# Nanobody interface with a Listeria IrrE N-terminal-like protein

The target is an IrrE N-terminal-like domain-containing protein from Listeria, possibly a single domain of it. Its site combines acidic helix surfaces with strands that offer hydrophobic side chains and backbone hydrogen-bonding groups.

Target sequence: MWVKKEVADLINKHGTNEPVELCDILGILLISWDMHEDMNGIYKYLRRNKLIYYNNRLPEHRVRFVIAHELAHAILHPNSNAAYLRNTSWTMLSKAEKQAHEFATYLLIHGINRSDYETKKNLLRAIGIPMEMERFI

Starting nanobody (VHH): QVQLQESGGGLVQAGGSLRLSCAASGSITTFRPMGWYRQAPGKQREFVAISGNRNIVYAGSVKGRFTISRDNAKNTVYLQMNSLEPEDTAVYYCNVNIRGQQYWGQGTQVTVSA

Here is the predicted structure of the unmutated complex.
């Protein structure tokens, strides 16, 4: 799949799969912002600045995935603004949002030995990836 | 480990100025974006300003009154706060993100009296 290849290439180029480190390397600013409970994060491209806003109300274990999701927009859809909404069904997601979910999942699971986990769900829980992403693993 | 130490808070009259400092120490090997947030009693922590490698962003409520600056040789970020208003009263926190971990200082109190 081309998204998985893009993730692998990104990691090989920069030597890390950590979303926050990748943002530092790529000059993407991360801003914690008070948002409506229905929003997880926003990617903005503004005056040649790449900005990721993440909801300051997120559970701590979810922050890394939300940042990885918005980073996907900075890599795959860099000139388009995007919002990651809570509780959107898979069939209602845009192609871009599906790609961002796929990207974030592959980024965070990179280099993990699946045999260290009894189930796919245990792996997702341990890493902080939403259960709906089981479709990608 | 990264340690952040804020200083420069205090009591000031409306219209006055303060300069906050945040020194970062520990395992910082390269330039990292550093920012300021604040939290008033009973409110959520809110964004104030962030200094990245080539860009600076301010919250709308402080733009034109506050200036973020940086001394990379000292791993220190500053917040010059001018034309202070009582609504600026809060605990101010420094923030840096390193290797997927967010680091916060202990905070410094800023109190602006009418």

Numbering is sequential along each chain and follows no antibody scheme. All structures and binding effects here come from computation, not experiment.

Initially, binder Arg32 and Arg99 form salt bridges with target Asp24 and Glu21, respectively. Framework Tyr37 hydrogen bonds to the backbone of target Ser32, and framework Phe47 rests against target Ile31 and Trp33. Each step modifies the current lead, the best design so far, and all substitutions are in the binder.

## CDR1 and CDR2 around target Asp24 and Leu29

Step 1 makes Gly52Arg in CDR2, and computed binding goes down. The glycine only grazes target Leu29, and the arginine variant has no reliable pose. A long, charged side chain may not fit so close to the target surface.

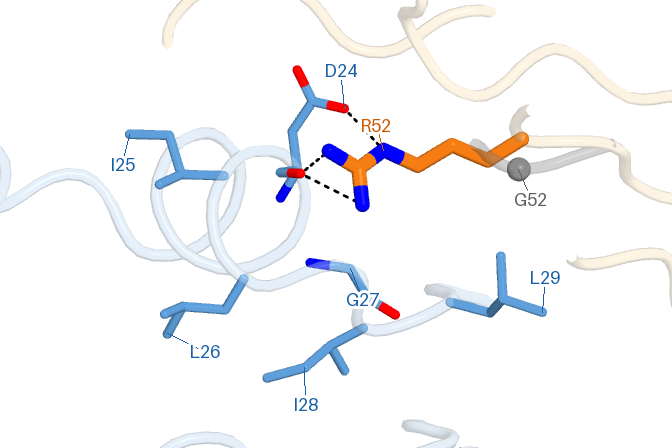
Gly52Arg beside target Asp24 through Leu29, with the old residue in gray, the new one in orange and target residues in blue. Only one of the repeated predictions is pictured each time, with dashes for its possible hydrogen bonds; some don't hold up in repeat predictions, and the text doesn't count them.

In step 2, Val57Pro in CDR2 has a negative predicted effect. Valine makes only glancing contact with target Leu29, Ile31 and Leu51, and the variant cannot be placed confidently. Proline restricts the backbone and removes an amide hydrogen, which may distort CDR2.

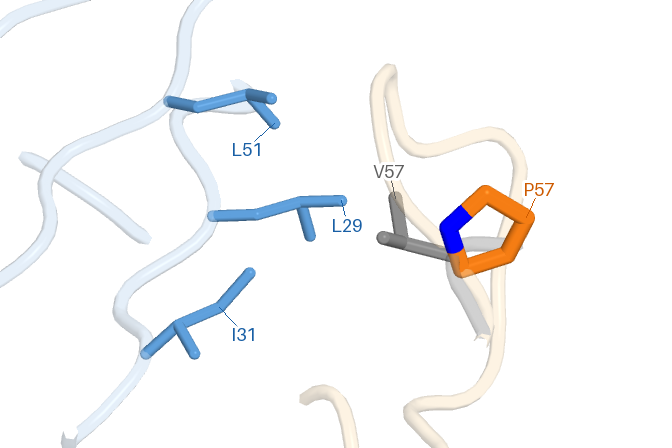
Val57Pro, overlaid on the earlier pose, near target Leu29, Ile31 and Leu51.

Step 3 tries Arg32Trp in CDR1, and predicted affinity decreases. Tryptophan cannot reproduce arginine's salt bridge with target Asp24, and its rigid ring may suit this acidic surface poorly. No dependable pose is available to confirm that.

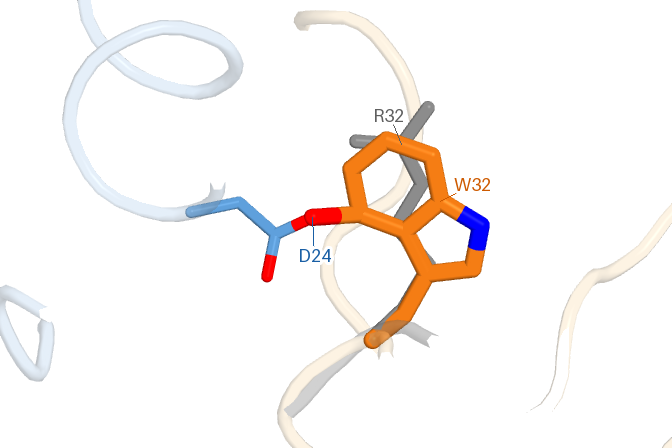
Arg32Trp next to target Asp24.

Step 4 combines Arg32Asn in CDR1, Ile50Ala in CDR2, and Ile98Val and Gly100Leu in CDR3; the modelled interaction gets weaker. The set removes the charge facing target Asp24 and shortens the side chain lying against target Ile31. Both CDR3 positions originally just brush the area around target Val20. The new pose is uncertain, and no single substitution can be blamed.

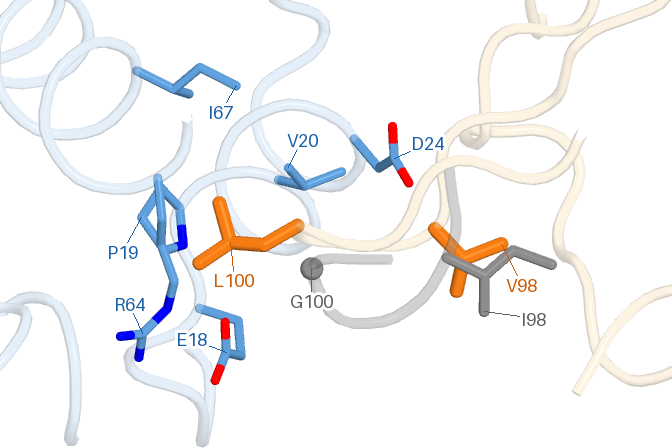
Gly100Leu and Ile98Val, overlaid on the earlier pose, near target Glu18, Val20 and Arg64.

With Arg32Asp in step 5, the nanobody is predicted to bind more weakly. The salt bridge partner of target Asp24 becomes a like charge, so repulsion is plausible, though the pose is unresolved. Every replacement tried here removes a long, positive side chain from an acidic neighbourhood.

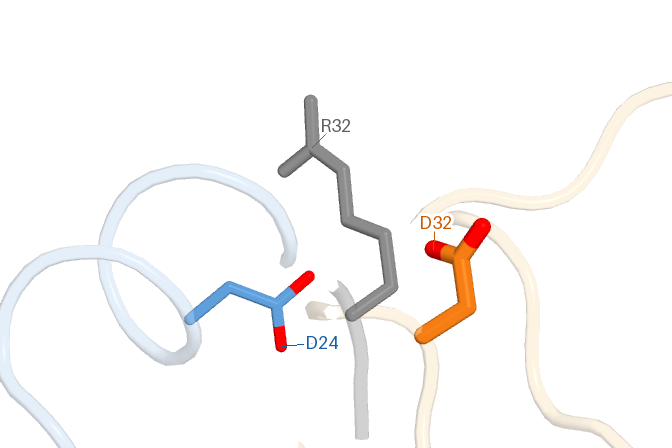
Arg32Asp next to target Asp24.

Step 6 makes Pro33Gln in CDR1, and computed binding goes up sharply. Proline sits against target Asp24 and Leu29, whereas glutamine lies along target Leu29 and Leu30 and hydrogen bonds to the Leu30 backbone. Its amide probably helps by pairing with an exposed strand edge, which proline's side chain cannot do.

Binder Arg54 also gains a hydrogen bond to the backbone of target Leu26, while binder Arg32 loses its salt bridge, so that bridge is dispensable in this setting. The variant becomes the current lead.

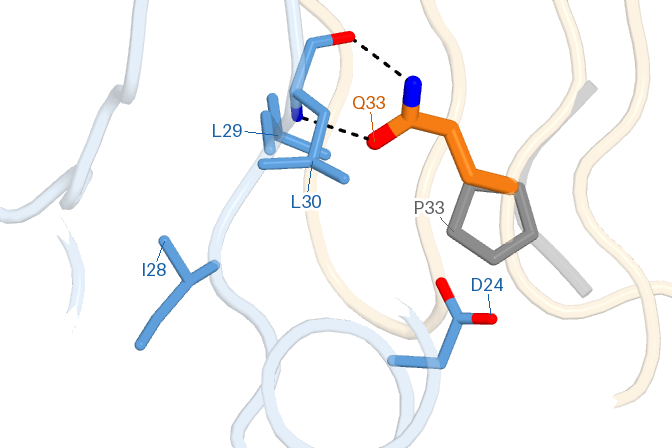
Pro33Gln with target Asp24, Ile28, Leu29 and Leu30.

Step 7 follows with Gln33Tyr, and predicted affinity decreases steeply. The amide that bonds to the backbone of target Leu30 is gone, and no trustworthy pose emerges. Tyrosine is probably too bulky and rigid to take its place, and Gln33 stays.

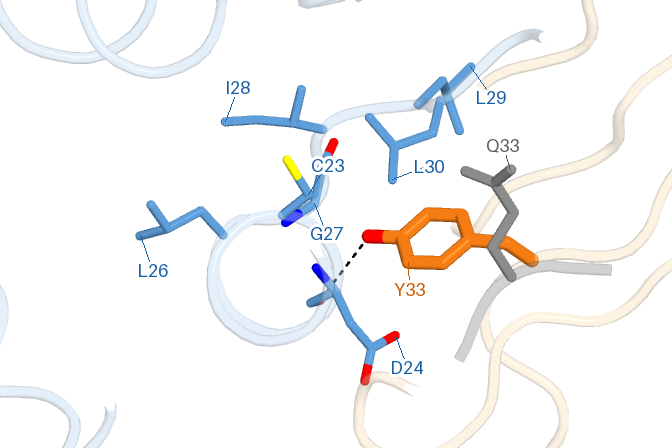
Gln33Tyr among target Cys23, Asp24 and Leu26 through Leu30.

In step 8, Val57Ala in CDR2 makes the modelled interaction much stronger. Valine by now rests on target Leu29, which alanine hardly reaches, and the nanobody shifts. Binder Phe31 gains contact with target Glu21, while binder Arg32 (through a backbone hydrogen bond) and Gln33 engage target Asp24. Binder Asn55 loses its hydrogen bond to target Asn49.

The smaller side chain may let CDR1 settle closer without the backbone restriction of proline. The current lead now carries Pro33Gln and Val57Ala.

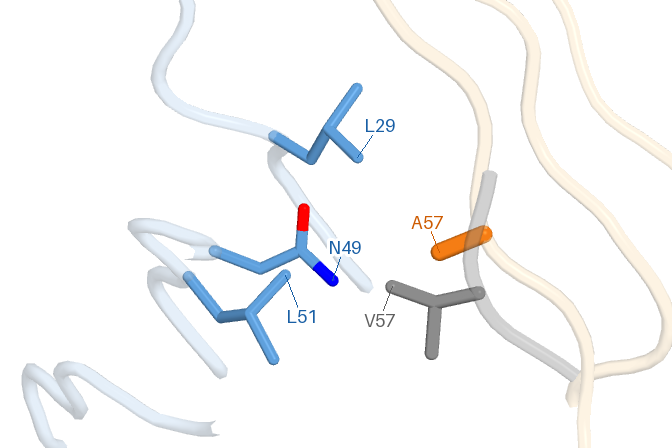
Val57Ala near target Leu29, Asn49 and Leu51.

## CDR3 and neighbouring loops around target Val20 and Tyr54

Step 9 brings Gly52Asn and Arg54Trp into CDR2 and Asn97Phe and Arg99Phe into CDR3, and the predicted effect is negative. Binder Asn52 bonds to the backbone of target Ile28, and binder Trp54 keeps a backbone partner in target Ile25. Binder Phe97 reaches beyond target Val20 to Leu30, Tyr54 and Ile67.

However, binder Phe99 gives up the salt bridge to target Glu18, and binder Phe31 leaves target Glu21, Asp24 and Ile25. These losses may outweigh the gains, which include a salt bridge from binder Arg32 to target Glu21.

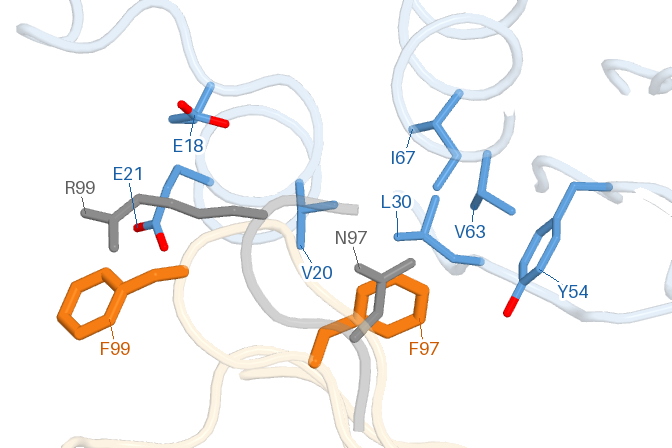
Asn97Phe and Arg99Phe with target Glu18, Val20, Glu21, Leu30 and Tyr54.

Step 10 makes Phe31Met, Ile50Asp, Arg99His and Gln102Asn across all three loops, and computed binding goes down substantially. In the current lead, these positions touch target Ile25, Leu29, Glu18 and Tyr54, respectively, among others. The variant has no reliable placement. A charge beside hydrophobic target Leu29 and loss of the arginine paired with target Glu18 are plausible costs, but neither is tested alone.

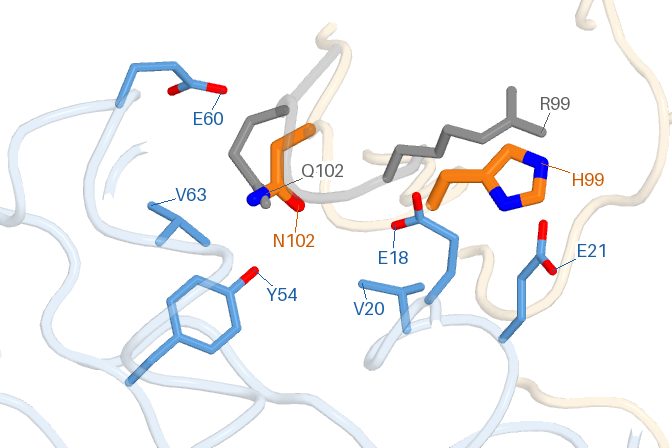
Gln102Asn and Arg99His, overlaid on the earlier pose, near target Glu18, Glu21, Tyr54 and Glu60.

The step 11 variant, with Phe31Tyr, Arg54Gly, Ala57Val and Asn97Leu, is predicted to bind far more weakly. Binder positions 31 and 54 lose steady contact with the target, the pose shifts, and position 97 moves from target Val20 to Asp24. Binder Arg32 and Gln33 lose the contacts with target Asp24 gained in step 8. Restoring valine may undo that earlier seating, although the other substitutions could contribute.

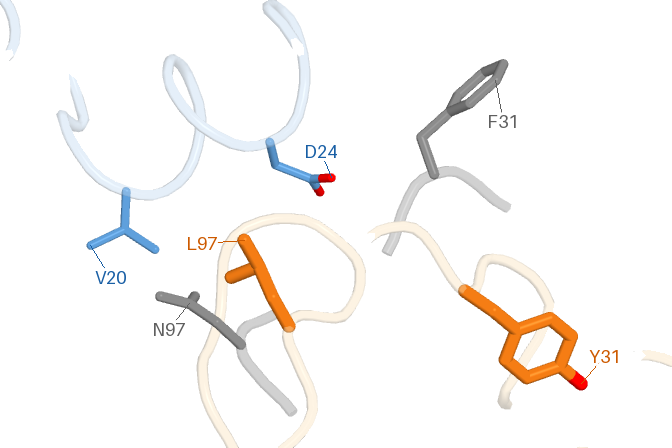
Asn97Leu and Phe31Tyr near target Val20 and Asp24, with the old binder overlaid on the new pose.

Step 12 combines Gln33Ile, Ile50Trp, Arg99Thr and Gln102Trp, and the modelled interaction gets much weaker. The set replaces side chains that hydrogen bond to the backbone of target Ile28 and Leu30, pair with target Glu18 and bond to target Tyr54. It also adds bulk beside target Leu29. Lost polar contacts and crowding are both possible causes, but the pose is too uncertain to tell.

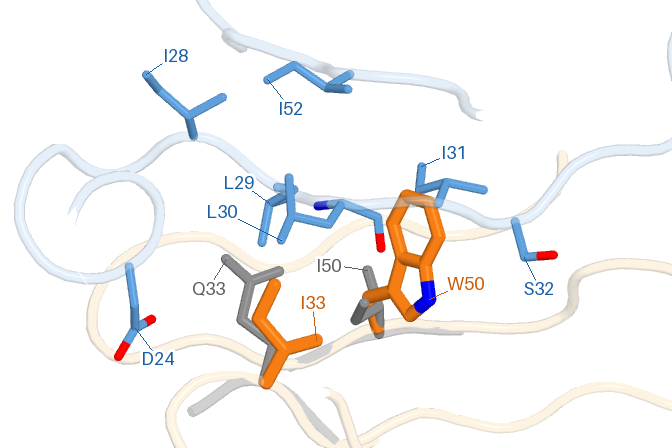
Gln33Ile and Ile50Trp, overlaid on the earlier pose, beside target Asp24 and Ile28 through Ser32.

In step 13, Gln102Glu in CDR3 leaves predicted affinity essentially unchanged. Glutamate keeps the hydrogen bond and packing with target Tyr54 and adds a bond to target Ser32, but loses contact with the similarly charged target Glu60. Binder Asn97 gains a bond to target Tyr54, and binder Arg99 a salt bridge to target Glu21. Gains and losses seem to balance, and the current lead keeps glutamine.

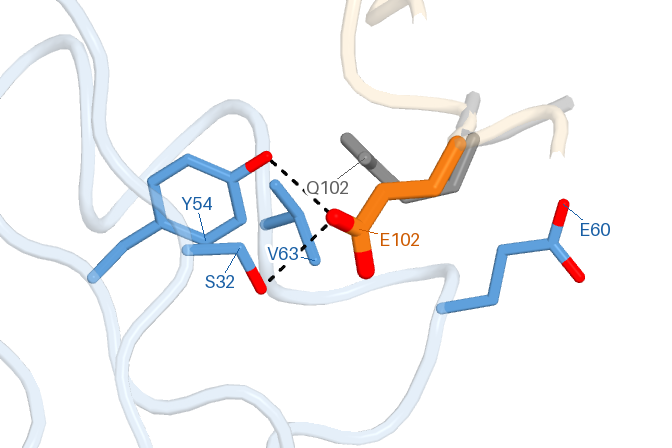
Gln102Glu with target Ser32, Tyr54, Glu60 and Val63.

Step 14 joins Asn53Ser in CDR2 with Asn97Leu, Gln101Val and Gln102Glu in CDR3, and predicted affinity increases. Binder Ser53 keeps a backbone hydrogen bond to target Asp24 and adds one from its hydroxyl. Where asparagine meets only target Val20, leucine also reaches target Leu30 and Tyr54, a largely nonpolar patch. Binder Val101 maintains contact with target Glu60, and binder Glu102 again bonds to target Ser32 and Tyr54.

Since Gln102Glu is neutral alone, the gain probably involves the other substitutions, whose shares cannot be separated. All four enter the current lead.

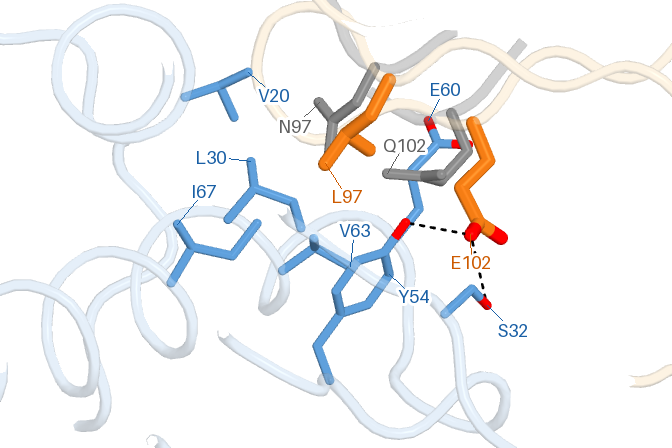
Asn97Leu and Gln102Glu with target Val20, Leu30, Ser32 and Tyr54.

## CDR2 beside target Asp24 and Ile25

Step 15 makes Thr30Ser in CDR1 with Ser53Arg, Arg54Gly and Ile56Ala in CDR2, and computed binding stays about level. Binder position 30 has no stable contact either way. Binder Arg53 bonds to the backbone of target Asp24 in place of serine's bonds, and binder Gly54 loses the bond to target Ile25. A backbone bond from binder Ala56 to target Asn49 and a salt bridge from binder Arg32 to target Glu21 may compensate. The set is not carried forward.

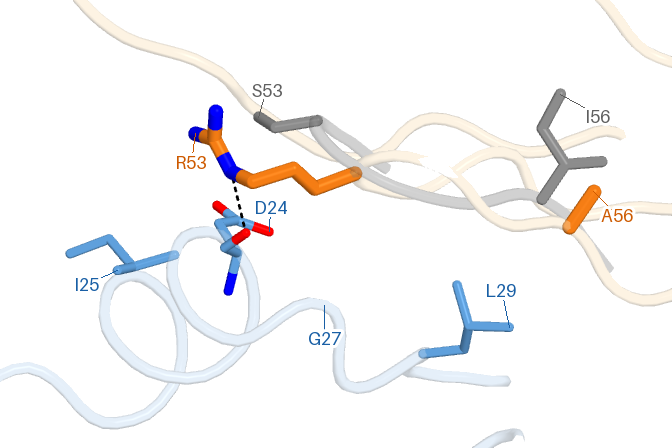
Ser53Arg and Ile56Ala near target Asp24, Ile25, Gly27 and Leu29.

## The whole interface

The best design comes from step 14 and is predicted to bind far more tightly than the start. It carries Pro33Gln, Asn53Ser, Val57Ala, Asn97Leu, Gln101Val and Gln102Glu.

Final sequence: QVQLQESGGGLVQAGGSLRLSCAASGSITTFRQMGWYRQAPGKQREFVAISGSRNIAYAGSVKGRFTISRDNAKNTVYLQMNSLEPEDTAVYYCNVLIRGVEYWGQGTQVTVSA

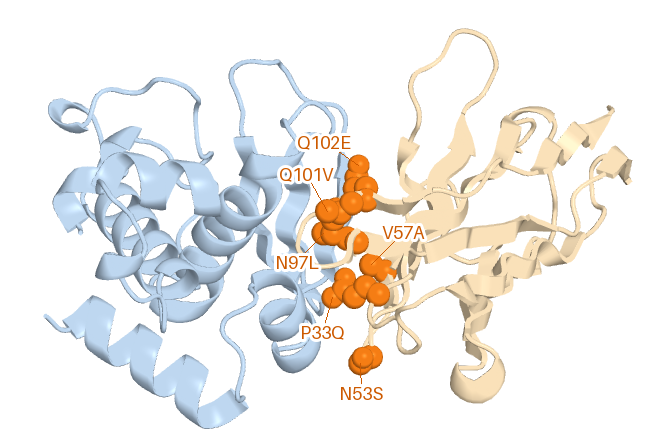
The final complex, with the target in pale blue, the binder in pale orange and side chains that differ from the start as orange spheres.

The predictions most clearly favor glutamine at binder position 33, bonding to the backbone of target Ile28 and Leu30, and a small alanine at binder position 57. As a group, they also favor a small hydroxyl at 53 for target Asp24, an aliphatic side chain at 97 for target Val20, Leu30 and Tyr54, valine at 101, and a hydrogen bond acceptor at 102 for target Ser32 and Tyr54. Framework Tyr37 and Phe47 supply aromatic contacts along target Ile31 to Trp33, though neither is varied.

In the binder, the predictions disfavor arginine at 52, proline at 57, tyrosine at 33, and tryptophan or aspartate in place of Arg32. Less directly, from combined substitutions only, they favor keeping hydrophobic Phe31 and Ile50, along with Arg99 beside the target's acidic Glu18.